The surface that this binder covered on a universal stress protein had two parts: a strand near the target's C-terminus, and beside it a largely hydrophobic patch formed by the N-terminus and a helix. The 67-residue minibinder paired its third strand with that target strand and laid its first helix over the patch.

The target sequence: MFKSIVVGTDGSDTAAQAVRQAVDLARAVGAKIELVSAYEPVPAQRLAEERRQAPEDLQWAINPREDVEATLQEAAAVASEAGVSAETYARQGDPADAILDVAEEQEADLIVVGNKGMTGAKRFLLGSVPNKVSHHAPCSVLIIRTT

The starting binder: RLPRAEIEEAVRLLSDAFRARLKDGRPDRLRPVLVRDPDDGRWEAAFFYGDTLLAIIIFPPEDRRRR

The two are predicted to dock like this:
């Protein structure tokens, strides 16, 4: 049934909980895990303003990819310790689009996202990334309680 | 479109996985609730342990996965 599971991570504690639950699920069903993290470019409007002010403007973008790579290595270690096969994907751009693109490219059959909180008796409160993912996913989406 | 039987199999697999994480608790307290979302027409299953919502799975629309 489930063979390829996508989970996104931004390095937050709630994302780490989602990764651990996704890894536990992957181990239980014999699936591999696709670990996705995204870094955003400096917006063009902001970059134009910063060029008018100082020559060191681009320093602010220097580490976004390195932070993502570190986050993905930590998540991959969780999978490795559980004996789960995992691959990592660092993408530039919107995080929800990155998750959706990897899910389509890898023909994933499940995407795992975490909740932000609760609204009502049987509905999670979703952040913008899980909300966009759940509406556009090419496969099933599992929203897990991380709060 | 996922057939109803595949949806029910997915719900069974997830229920078993969640129960395994609860092995010292009361696995009979884990209950899936399968519904059709009235807003978007997709099947959903909510997984409760007692009154606590643990997870929701949203299945893709009936006609085919496309993006």
């Amino acid at each position: 049934m489930f063979k390829s599971i996508v989970v996104g991570t931004d390095g937050s504690d709630t994302a780490a909980q989602a990764v651990r639950q996704a890894v536990d699920l992957a181990r239980a069903v014999g699936a591999k895990i696709e670990l996705v993290s995204a870094y955003e470019p400096v917006p063009a409007q902001r970059l134009a303003e910063e060029r008018r002010q100082a020559p060191e403007d681009l320093q602010w973008a220097i580490n976004p990819r390195e932070d993502v790579e570190a986050t993905l290595q930590e998540a991959a270690a969780v999978a490795s310790e559980a004996g789960v096969s995992a691959e990592t994907y660092a993408r530039q751009g919107d995080p929800a689009d990155a998750i959706l693109d990897v899910a389509e490219e890898q023909e994933a059959d499940l995407i795992v996202v975490g909740n932000k909180g609760m609204t009502g008796a049987k509905r999670f409160l979703l952040g913008s990334v899980p909300n966009k993912v759940s509406h556009h996913a090419p496969c099933s989406v599992l929203i897990i309680r991380t709060t | 479109r996922l057939p109803r039987a595949e949806i029910e199999e997915a719900v069974r697999l997830l229920s078993d996985a969640f129960r395994a994480r609860l092995k010292d608790g009361r696995p009979d307290r884990l209950r899936p609730v399968l519904v059709r979302d009235p807003d978007d027409g997709r099947w959903e299953a909510a997984f409760f342990y007692g009154d606590t919502l643990l997870a929701i799975i949203i299945f893709p629309p009936e006609d085919r996965r496309r993006r």

Every structure and shift in binding here came from computation, and none was measured. Each variant was built on the best design up to that point, which we'll call the parent.

We began with E9A/A10Q, in the binder's helix. E9 lay against target M1, and A10 against target M1 and F2. With these changes, the prediction was that the binder might well bind more avidly, and the variant became the parent. A9 only grazed the target, while Q10 kept both neighbors and added a hydrogen bond to target S140. Binder L14 and I57 also reached target L142. A closer overall fit may have helped, though neither change was tested alone.

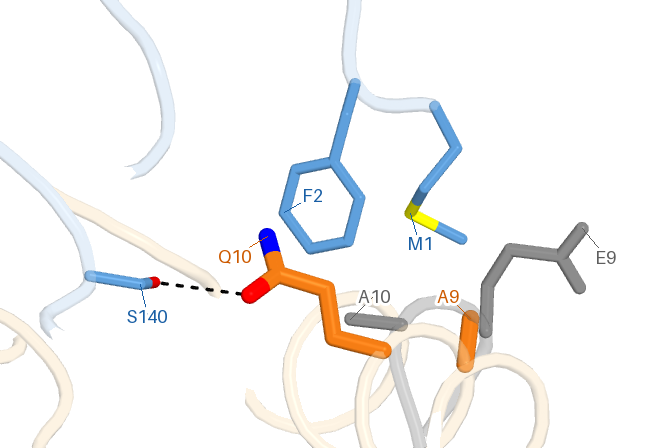
E9A/A10Q beside target M1, F2 and S140, with old side chains gray, new ones orange and target residues blue. Dashes in these pictures mark polar contacts in a single prediction; a bond that most other predictions lack is treated as absent in the text.

Next came R42L/I56Y. Binder R42 had hydrogen-bonded to the backbone of target S134, and I56 had touched target F124 while pairing with I143. With the pair introduced, predicted affinity fell, so the parent stayed. L42 had no lasting contact, whereas Y56 kept the old ones and also leaned on target I143. Perhaps tyrosine was too bulky for the paired strands, although the lost bond could have contributed.

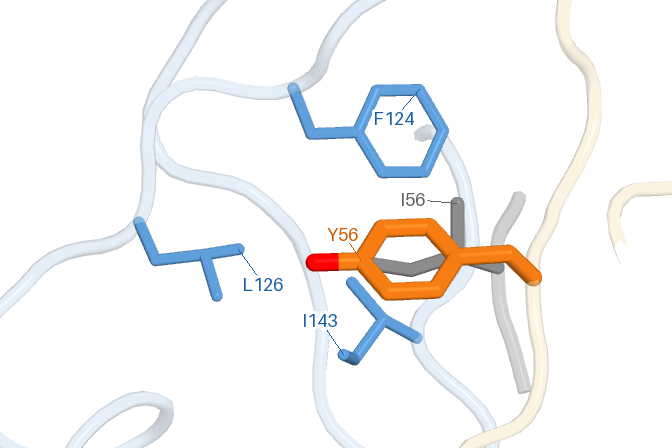
I56Y with target F124, L126 and I143.

T52S/L53M altered the start of the binder's third strand, where T52 brushed target R145, and L53 met target F124 and made a backbone hydrogen bond to R145. The bottom line: predicted binding was about the same, and the parent remained. S52 stayed marginal, while M53 touched target K122 and F124 without that bond. One flexible hydrophobic side chain could apparently stand in for another.

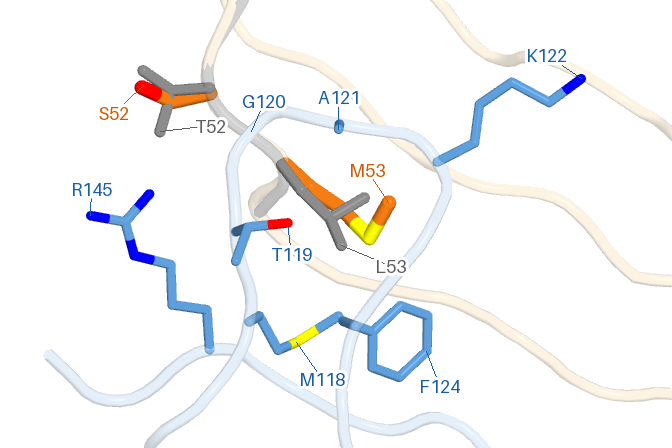
T52S/L53M near target M118, K122, F124 and R145.

A17F/T52R changed two binder residues that scarcely reached the target, A17 near its L25 and T52 near its R145. So changed, the binder was expected to bind more avidly, and this became the parent. F17 rested on target D24 and L25, plausibly filling space that alanine left open. R52 lay along target R145, despite their like charges, and hydrogen-bonded to the backbone of target T147. Either change, or both, could have supplied the gain.

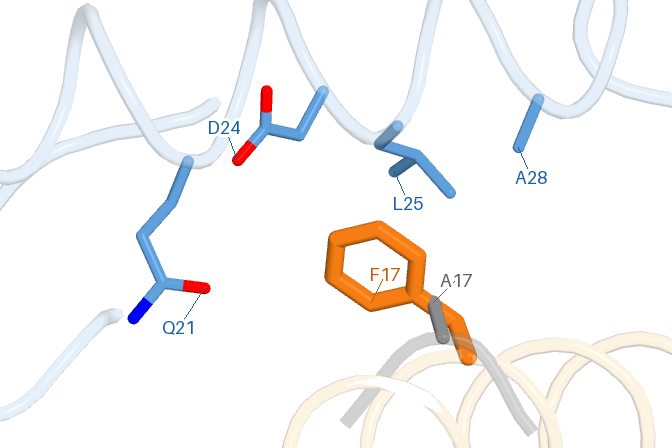
A17F facing target Q21, D24, L25 and A28.

In L13V/F18Y, the outgoing L13 had touched target M1, F2 and V29, and F18 had skimmed target Q21. Computed affinity held steady, and neither change was kept. The shorter V13 lost target V29, while Y18 gained a hydrogen bond to target Q21. These effects may have cancelled, or both may have been small.

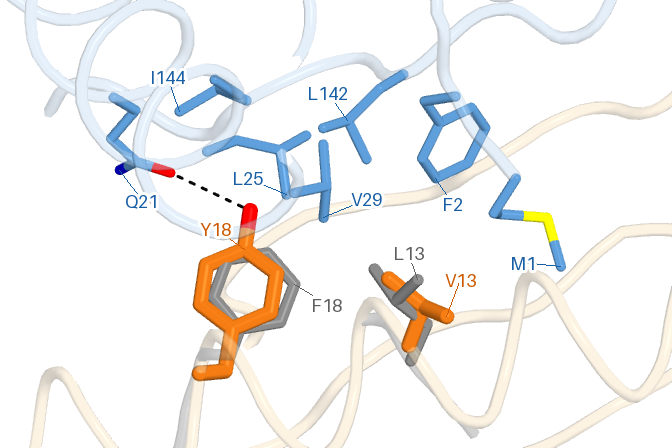
L13V/F18Y among target M1, F2, Q21 and V29.

What about E44K/I58T? Binder E44 had no regular partner, while I58 sat against target S134 and paired with target V141. The verdict was little change in modelled binding, leaving the parent in place. K44 remained unengaged, and T58 kept both contacts. Threonine branches like isoleucine and suits a strand, which probably preserved the pairing.

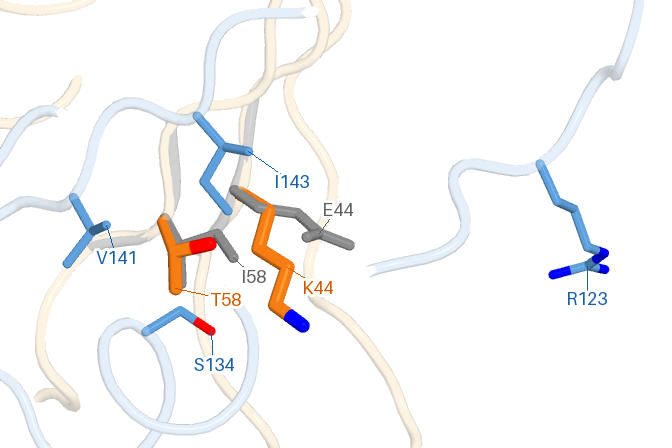
E44K/I58T with target R123, S134, V141 and I143.

Q10Y/D40A replaced the glutamine that touched target M1 and F2 and bonded to S140, along with a loop aspartate that made no stable target contact. The prediction suggested that this binder might well bind less avidly, and it was dropped. Y10 still met the target's N-terminus but lacked the hydrogen bond, and binder L14 lost target L142. With A40 also out of contact, one plausible reading was that the large ring disturbed the seating of the helix.

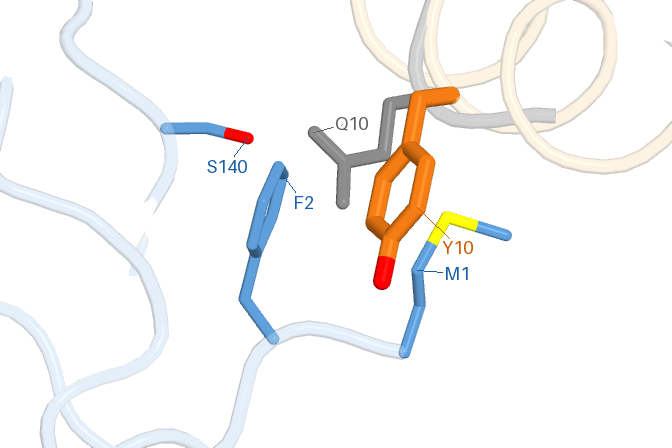
Q10Y beside target M1, F2 and S140.

Then came L53W/P60V. In this parent, L53 touched target M118 and bonded through its backbone to target R145, while loop residue P60 rested on target C139. With both introduced, modelled affinity declined, and the parent stood. W53 kept the bond and met target N115, F124 and R145, and V60 added target P138. However, binder I57 and I58 lost their packing against target L142 and S134. The bulky indole or the loss of proline's rigidity may have unsettled the strand between them.

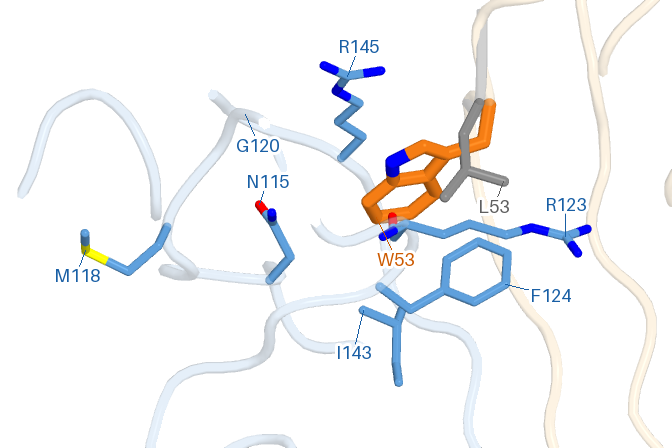
L53W among target N115, M118, F124 and R145.

R21V/R52K exchanged two binder arginines. R21, in the helix, just reached target D24, and R52 lay along target R145 and bonded to T147. The upshot: predicted binding was essentially unaffected, and the parent was retained. V21 made no steady contact, and K52 only brushed target R145. The bond to target T147 therefore seemed dispensable, at least with a long, basic side chain in place.

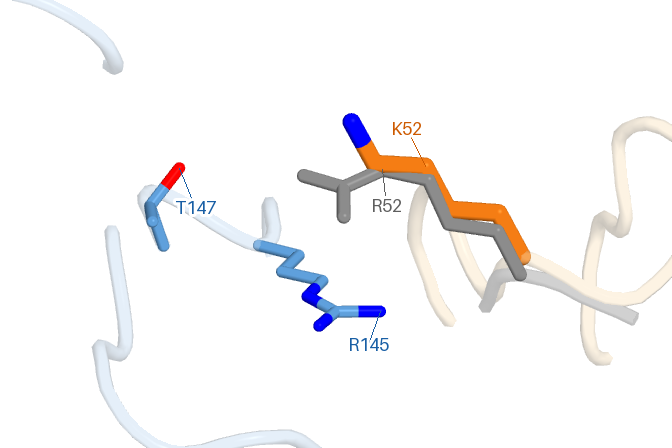
R52K near target R145 and T147.

Q10A/R52T restored two starting residues, replacing Q10 at target M1, F2 and S140, and R52 at target R145 and T147. This binder was expected to hold the target less avidly, and it was set aside. A10 and T52 made only glancing contacts, and both hydrogen bonds vanished. Shortening both side chains probably gave up too much contact, though their shares could not be separated here.

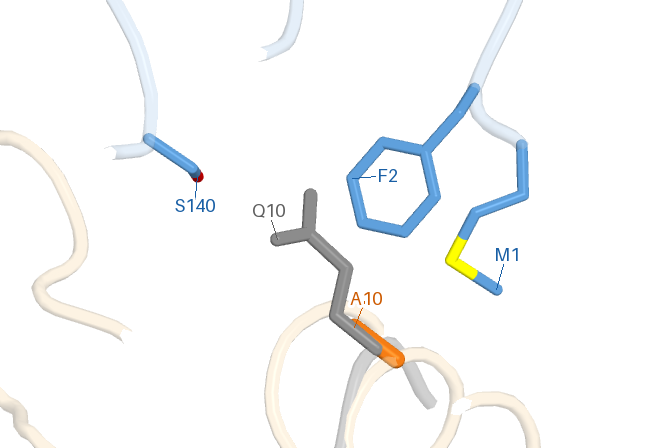
Q10A with target M1, F2 and S140.

Q10H/I57V changed that same glutamine together with binder I57, which lay against target S140 and L142. With these in place, computed affinity dropped, so the parent continued. H10 kept target M1 and F2, and V57 kept L142, but neither engaged target S140. Binder L14 also lost target L142. The fit may have loosened where the binder's helix and strand converged.

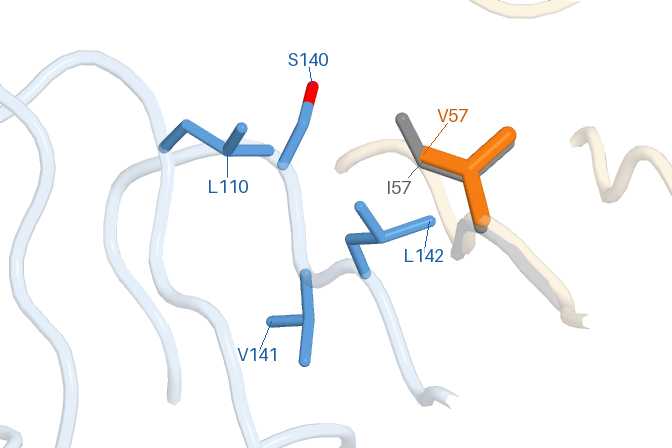
I57V beside target L110, S140, V141 and L142.

In R21N/L54I, the old R21 had grazed target D24, and L54 had paired backbone to backbone with target R145. The net result was much the same predicted binding, and no new parent. N21 had no persistent contact, and I54 kept the pairing, as one might expect of a bond that did not involve the side chain.

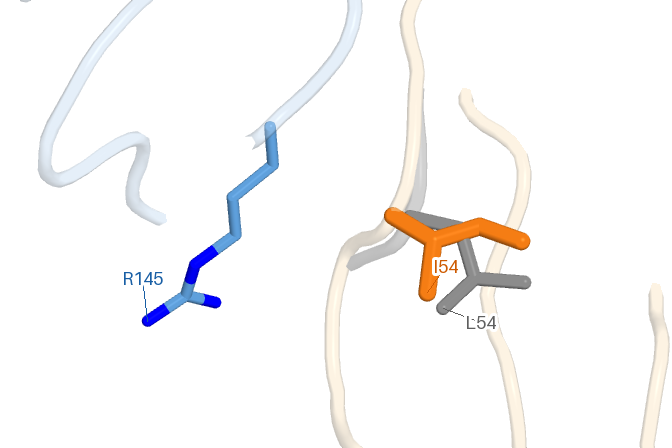
L54I next to target R145.

L13F/F17W enlarged two residues of the binder's helix, L13 over target M1, F2 and V29, and F17 over target D24 and L25. By prediction, this binder might well bind just as before, and it was not carried forward. F13 lost target F2, while W17 added target Q21 and a hydrogen bond to D24. The patch seemed to accommodate larger rings without a net benefit.

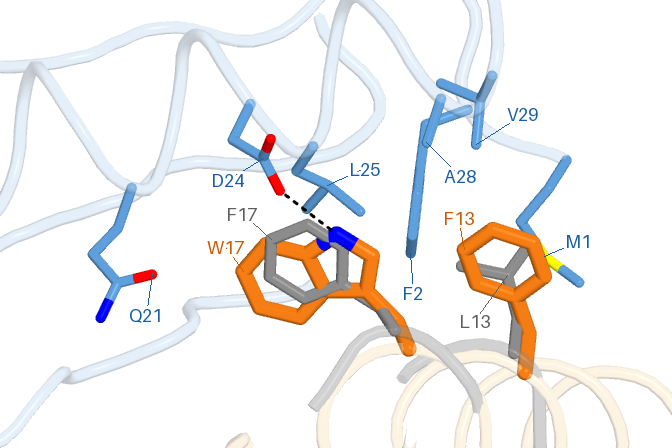
L13F/F17W with target M1, F2, Q21, D24, L25 and V29.

Q10A/E44K combined two changes we have already met, removing the glutamine at target M1, F2 and S140 and reversing the charge of the unengaged binder E44. With both introduced, predicted affinity stayed level, and the parent was unchanged. A10 touched only target M1, and K44 found no partner. Unless lysine compensated in some unseen way, the bond to target S140 was not essential. The earlier losses involving binder position 10 may thus have owed something to ring shape or to the accompanying changes.

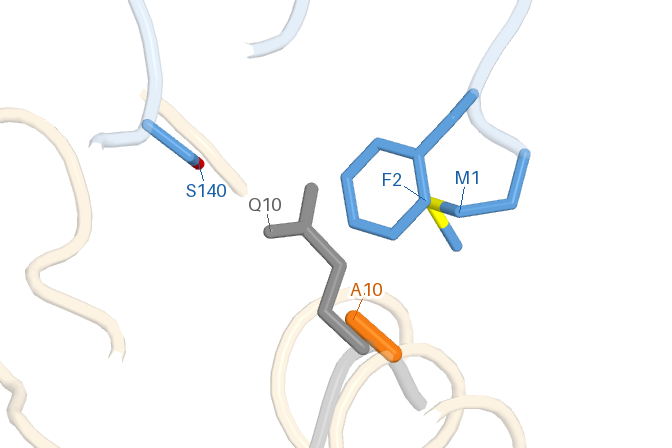
Q10A near target M1, F2 and S140.

For R42I/L54I, binder R42 had bonded to the backbone of target S134 and touched H135, while L54 had paired with target R145. The bottom line: modelled binding was about equal, and the parent stayed. I54 kept its pairing and I42 lost both contacts, though binder P60 and R64 picked up others across target H136 to P138. Those may have compensated, but the arginine looked replaceable, which pointed toward I56Y as the likelier cause of the loss with R42L/I56Y.

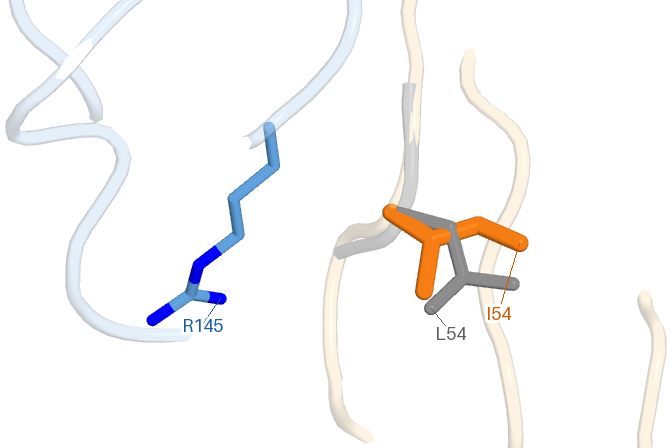
L54I alongside target R145.

L54I/I58V altered two binder strand residues, L54 paired with target R145, and I58 paired with target V141 and resting on S134. The binder was expected to bind much as before, and the parent was kept. Both new residues preserved those contacts, suggesting that the extra carbon of I58 mattered little.

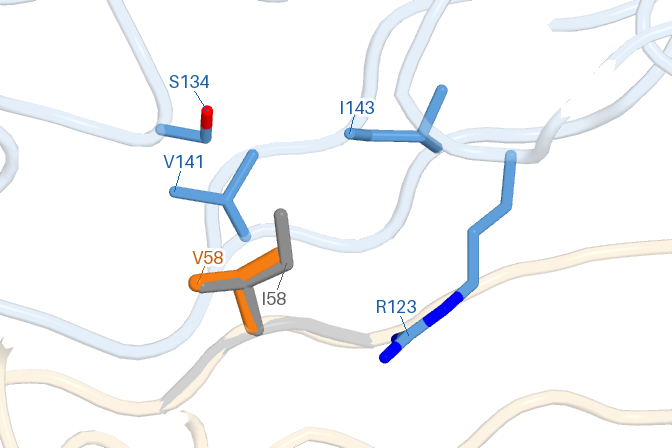
I58V with target R123, S134, V141 and I143.

The best design overall was therefore E9A/A10Q/A17F/T52R, with a confidently modelled interface and better predicted binding than the start.

Its sequence: RLPRAEIEAQVRLLSDFFRARLKDGRPDRLRPVLVRDPDDGRWEAAFFYGDRLLAIIIFPPEDRRRR

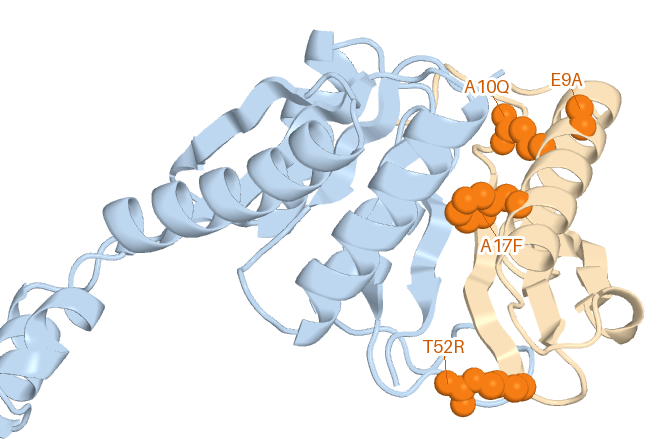
The whole complex, with the target pale blue, the binder pale orange and the side chains of E9A/A10Q/A17F/T52R as orange spheres.

So what did this target want? The predictions favored a binder strand whose positions 54, 56 and 58 paired with target R145, I143 and V141. Moderate, branched side chains suited it: leucine or isoleucine at 54, isoleucine at 56 and 57, and isoleucine, valine or threonine at 58. On the binder's helix, they favored hydrophobic residues at 13 and 14 over the patch around target F2, and an aromatic ring at 17 against target D24 and L25. Glutamine at binder position 10, with alanine at 9, and a long basic residue at 52 completed the picture, although the gains came from pairs of changes and neither the S140 nor the T147 hydrogen bond to the target appeared indispensable.

Binder positions 21, 42 and 44 seemed more forgiving. The predictions disfavored variants that put rings at 10 or 56, combined tryptophan at 53 with loss of P60, trimmed 57 alongside a change at 10, or shortened 10 and 52 together. Extra bulk appeared to fit more readily against the target's helix than along its strand.